# Fitting an antibody to a DUF2218 domain-containing protein

The surface covered on the target, a DUF2218 domain-containing protein, is formed by helices and neighboring loops and mixes charged, aromatic and aliphatic side chains. The binder is an antibody Fv. Every structure and binding outcome here comes from prediction rather than experiment.

Target sequence: MPLSRAEIATPSGERLMSRLCQHWAHKFDVEQSEQQATITFEAGTCLMYAEPERLLVSIETLEEEHLDQLEGVVESHLVRMAKDEPLEIVWEN

Starting antibody: VH: QVQLEQSGAEVKKPGSSVKVSCKASGPTDSEDEISWVRQAPGQGLEWMGRIDLKFGTANYAQKFQGRVTFTADKSTATSYMELRSLKSEDTAVYYCAREGSIDLHLIMDVWGLGTTVTVSS VL: DIVMTQSPLSLPVIPGEPASISCRSSQSNPLYDVDGGLDWYLQKPGQSPQLLIYLLTERFSGVPDRFSGSGSGTDFTLTISRVEAEDVGVYYCLQDLGYRSSTFGGGTKLEIK

H: and L: mark heavy- and light-chain residues, numbered sequentially along each chain; unprefixed residues are the target's. Each variant is made from the running best, initially the starting antibody, and compared with it.

## H:F55M and L:G98L

The starting antibody has no reliable placement, so neither H:Phe55 in CDR-H2 nor L:Gly98 in CDR-L3 has known partners. Our calculations indicate that these changes disfavor complex formation. The placement stays uncertain, leaving no contacts to explain why.

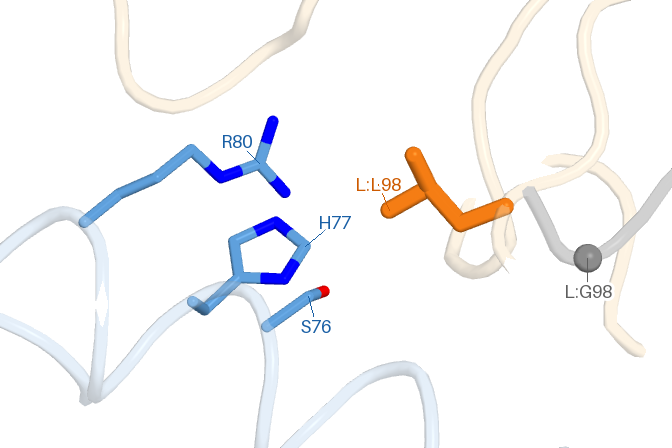
L:G98L near Ser76, His77 and Arg80, with the old binder overlaid on the new pose, the old side chain gray, the new orange and target residues blue. Throughout, dashed lines are the polar contacts of just the one model drawn; the text counts only contacts that most of the models share.

## H:D52R, L:P30V, L:V34I and L:L97F

These positions in CDR-H2, CDR-L1 and CDR-L3 likewise lack assignable contacts. The modeled complex suggests that the changes tighten binding, and the variant becomes the running best. H:Arg52 rests against Val79, while L:Val30 grazes Ala43, L:Ile34 Lys27, and L:Phe97 Gln69. No single change can be credited.

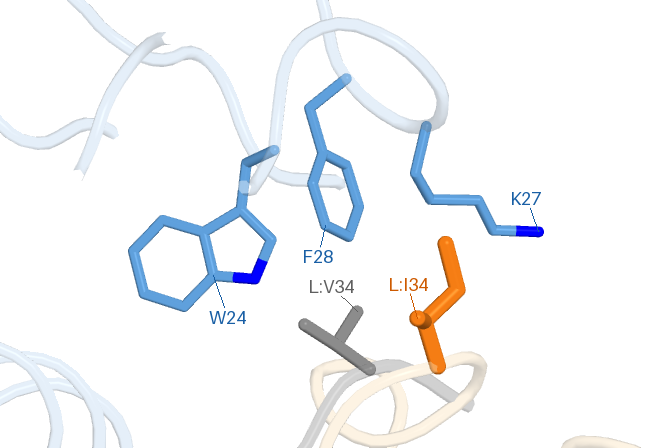
L:V34I with Trp24, Lys27 and Phe28.

## H:E31D

H:Glu31 in CDR-H1 lies near the similarly charged Asp84. The H:E31D variant is predicted to be an equivalent binder and is set aside. The shorter acid remains near Asp84, presumably preserving any repulsion.

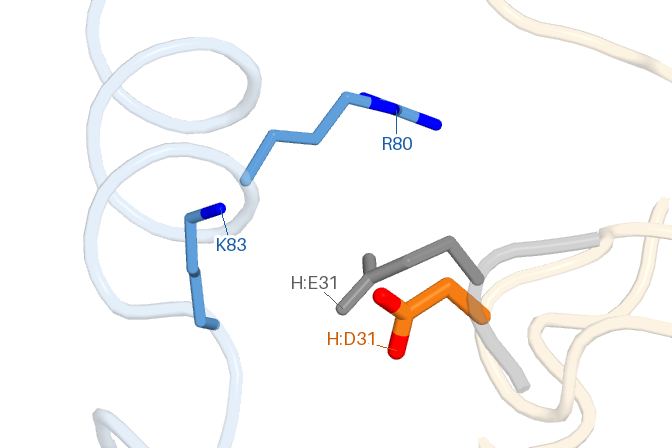
H:E31D with Arg80 and Lys83.

## L:I34A

L:Ile34 only brushes Lys27. Should it become alanine, recognition is expected to continue essentially unaltered, so isoleucine stays. Alanine meets Trp24 and Phe28, and L:Asp33 gains a backbone hydrogen bond to Lys27, but L:Arg100 loses its salt bridge to Asp68. These effects may cancel.

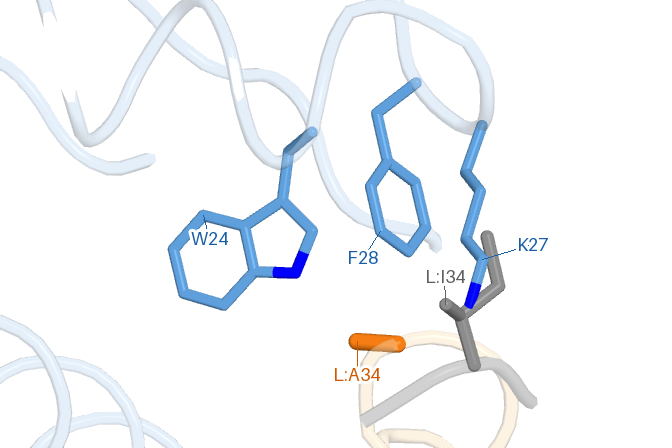
L:I34A with Trp24, Lys27 and Phe28.

## H:F55L, H:L106A, L:D35N and L:R100V

H:Phe55 contacts Pro86, H:Leu106 in CDR-H3 contacts Arg80, and L:Asp35 skims His23, Trp24 and His77. L:Arg100 in CDR-L3 lies against Gly72 and forms salt bridges with Asp68, Glu71 and Glu75. Our calculations indicate that the combined changes disfavor complex formation. No dependable pose remains; losing the salt bridges is one possible cause.

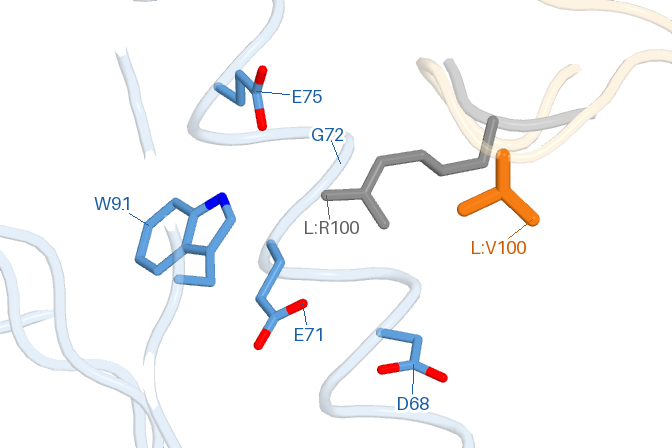
L:R100V with Asp68, Glu71, Gly72 and Glu75.

## H:D103Y and L:G98A

H:Asp103 in CDR-H3 grazes His23, and L:Gly98 lightly meets Gln69, Gly72 and Val73. The modeled complex suggests that this pair loosens binding, and its pose is uncertain. Either added bulk could crowd the interface.

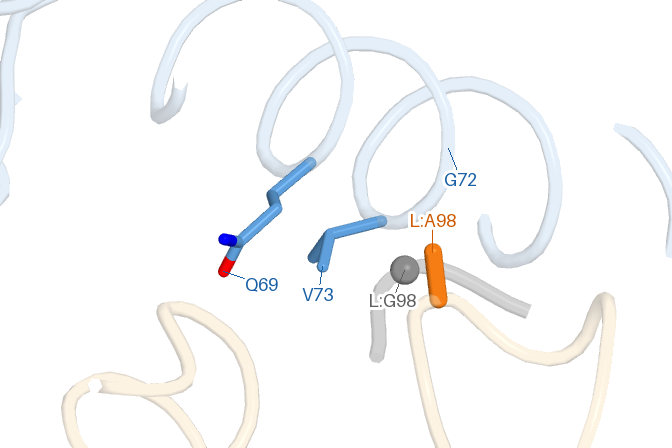
L:G98A with Gln69, Gly72 and Val73.

## L:V30N and L:G98P

L:Val30 brushes Ala43, while L:Gly98 skims the Gln69–Val73 stretch of helix. This variant is predicted to be a much weaker binder, with no settled placement. Proline may restrict a backbone that needs glycine's freedom, or asparagine may suit a nonpolar neighbor poorly.

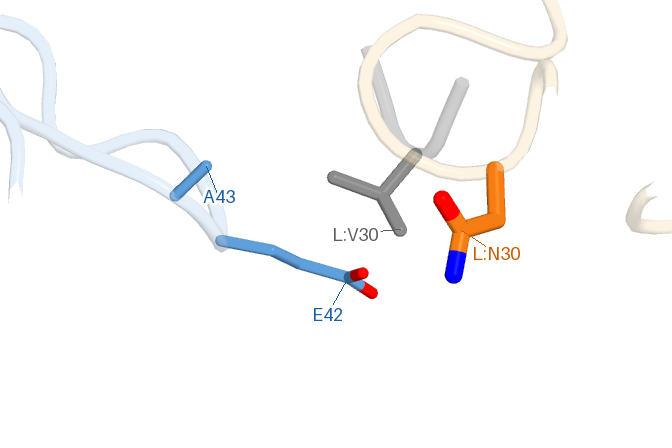
L:V30N with Glu42 and Ala43.

## H:L104A and L:R100W

H:Leu104 in CDR-H3 nestles against His23, His77, Arg80 and Met81; L:Arg100 pairs with Asp68, Glu71 and Glu75. Should both changes be made, recognition is expected to deteriorate sharply. The model finds no trustworthy arrangement, perhaps because nonpolar packing and charge pairing are removed together.

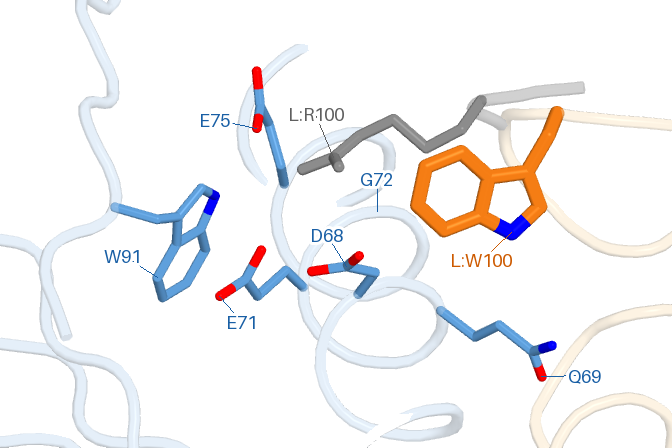
L:R100W with Asp68, Glu71, Glu75 and Trp91.

## L:V30Y and L:F97M

L:Val30 and L:Phe97 make marginal contact with Ala43 and Gln69, respectively. Our calculations indicate that these changes disfavor complex formation, leaving the pose unresolved. Tyrosine may be too large here, though methionine could equally be responsible.

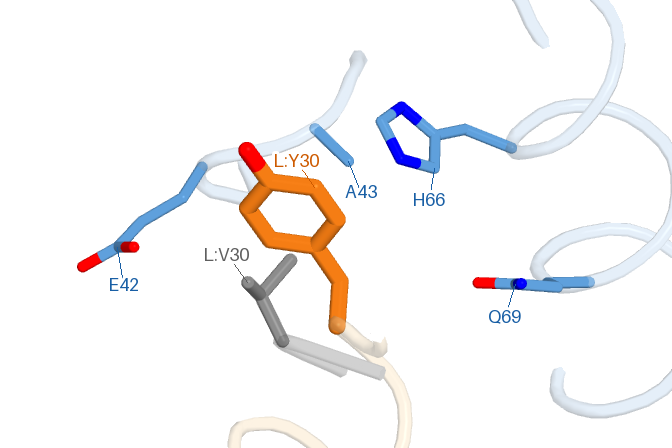
L:V30Y with Glu42, Ala43, His66 and Gln69.

## H:E33D

H:Glu33 in CDR-H1 forms a salt bridge with Arg80. The modeled complex suggests that H:E33D leaves binding about the same, and it is not adopted. The bridge survives, and L:Ile34 gains contact with Val73. Either acid apparently reaches the arginine.

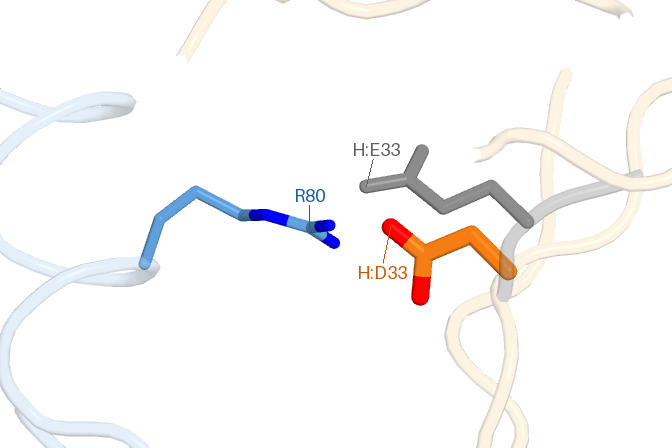
H:E33D with Arg80.

## L:D33R

L:Asp33 in CDR-L1 just reaches Lys27. The charge-reversed variant is computed to be an equivalent binder, so aspartate remains. Arginine lies against Glu42 and forms a salt bridge, whose benefit may be offset by the cost of shedding water.

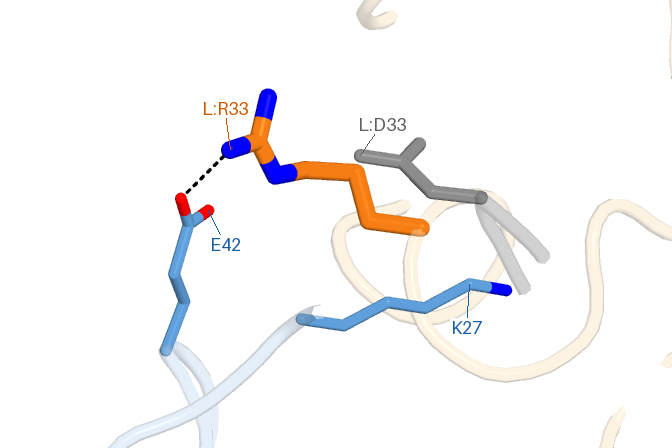
L:D33R with Lys27 and Glu42.

## H:D103N

H:Asp103 has only glancing contact with His23. Should its charge be removed, recognition is expected to continue much as before; the running best stands. Asparagine finds no lasting partner, although L:Asp33 gains a backbone hydrogen bond to Lys27. The charge seems dispensable.

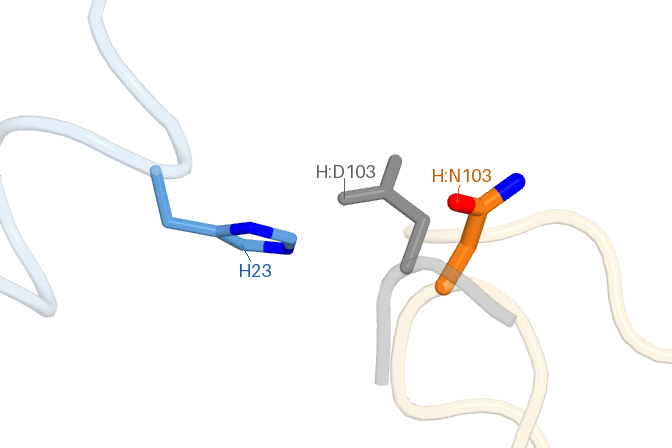
H:D103N with His23.

## L:L31D and L:Y32P

In CDR-L1, L:Leu31 rests on Val73, while L:Tyr32 has no consistent partner. Our calculations indicate that these changes favor complex formation, and both are carried forward.

L:Asp31 keeps the Val73 contact. L:Pro32 settles among Trp24, Phe28, Phe41 and Val73, with a backbone hydrogen bond to Lys27. Elsewhere, L:Gln27 hydrogen-bonds to Gln69 and L:Arg100 lies closer against Glu71; H:Glu31 no longer crowds Asp84, and H:Leu106 releases Arg80. Proline's compact ring plausibly suits the aromatic cluster and stiffens the loop, but neither change is tested alone.

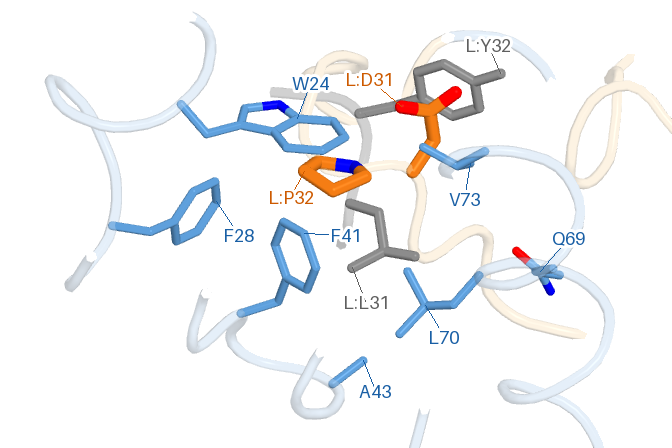
L:L31D and L:Y32P with Trp24, Phe28, Phe41 and Val73.

## L:S28R

L:Ser28 in CDR-L1 hydrogen-bonds to His66 and, through backbone, to Gln69. The modeled complex suggests that L:S28R tightens binding, making it the running best. The Gln69 bond persists, the His66 bond disappears, and L:Asp33 gains packing against His23. These contacts do not clearly explain the gain; longer-range attraction to the acidic target is possible.

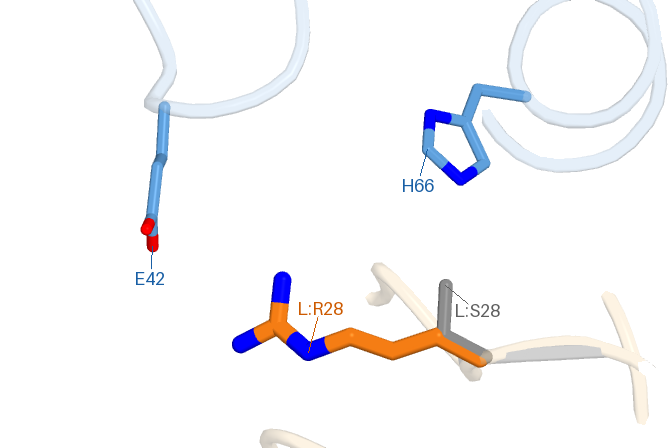
L:S28R with Glu42 and His66.

## H:L104F

In the running best, H:Leu104 contacts only His77. The H:L104F variant is predicted to be a stronger binder and is kept. Phenylalanine spans His23, His77, Arg80 and Met81 and makes a backbone hydrogen bond to Arg80, which also bonds to H:Ser101. The broader ring probably fills this site better than leucine.

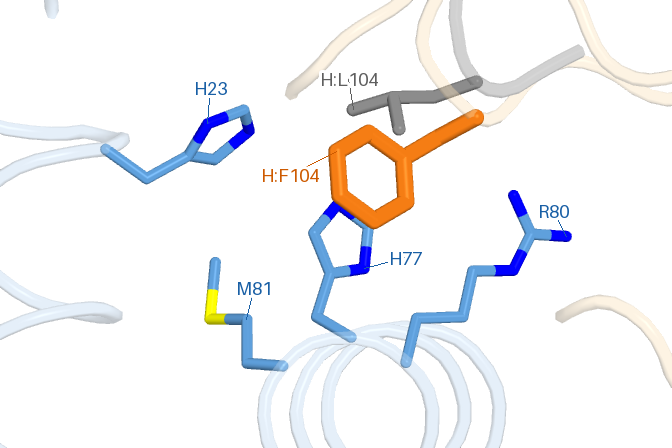
H:L104F with His23, His77, Arg80 and Met81.

## H:S101E and L:D33N

H:Ser101 in CDR-H3 hydrogen-bonds to Arg80. L:Asp33 sits against His23 and Trp24, hydrogen-bonding to both and to His77. Should both changes be made, recognition is expected to remain about level, so neither is retained.

H:Glu101 has no stable partner, and H:Phe104 loses its backbone bond to Arg80. L:Asn33 keeps the His23 bond and adds a backbone bond to Lys27, while H:Glu33 regains its Arg80 salt bridge. The exchanges may balance.

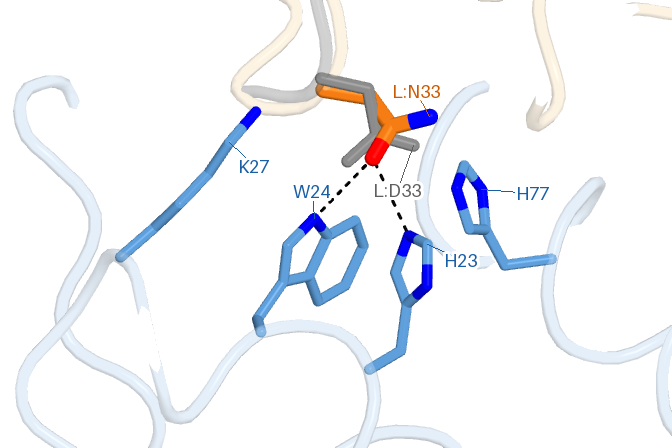
L:D33N with His23, Trp24, Lys27 and His77.

## The resulting design

The overall best carries H:D52R, H:L104F, L:S28R, L:P30V, L:L31D, L:Y32P, L:V34I and L:L97F. It is predicted to bind far better than the starting antibody, with a confidently modeled interface.

Final antibody: VH: QVQLEQSGAEVKKPGSSVKVSCKASGPTDSEDEISWVRQAPGQGLEWMGRIRLKFGTANYAQKFQGRVTFTADKSTATSYMELRSLKSEDTAVYYCAREGSIDFHLIMDVWGLGTTVTVSS VL: DIVMTQSPLSLPVIPGEPASISCRSSQRNVDPDIDGGLDWYLQKPGQSPQLLIYLLTERFSGVPDRFSGSGSGTDFTLTISRVEAEDVGVYYCLQDFGYRSSTFGGGTKLEIK

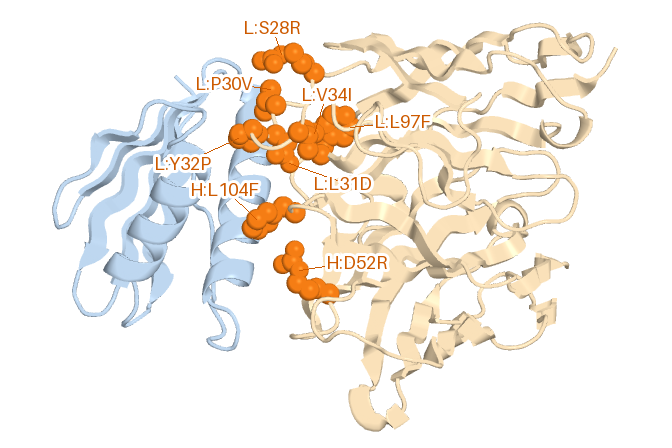
The final complex, with the target pale blue, the binder pale orange and side chains differing from the start as orange spheres.

## What this target wants

The predictions favor compact nonpolar residues in CDR-L1: L:Pro32 against Trp24, Phe28 and Phe41, and L:Val30 against Ala43, His66, Gln69 and Leu70. They favor an aromatic ring at H:104, between the histidines, Arg80 and Met81. Further rings, L:Tyr99 and H:Phe55, cover the Val73–Arg80 helix face and Pro86, respectively.

Complementary charges surround this packing: L:Arg100 faces Asp68, Glu71 and Glu75, L:Asp35 pairs with Lys27, and H:Lys54 with Asp84. L:Asp33 and H:Ser101 supply hydrogen bonds but appear replaceable. Arginine is preferred to serine at L:28, for uncertain reasons.

The predictions discourage removing the charge at L:100, shrinking H:104, replacing L:Gly98, or putting asparagine or tyrosine at L:30, though each warning rests on combined changes. Merely shortening an acid or adding a lone salt bridge brings no computed gain here.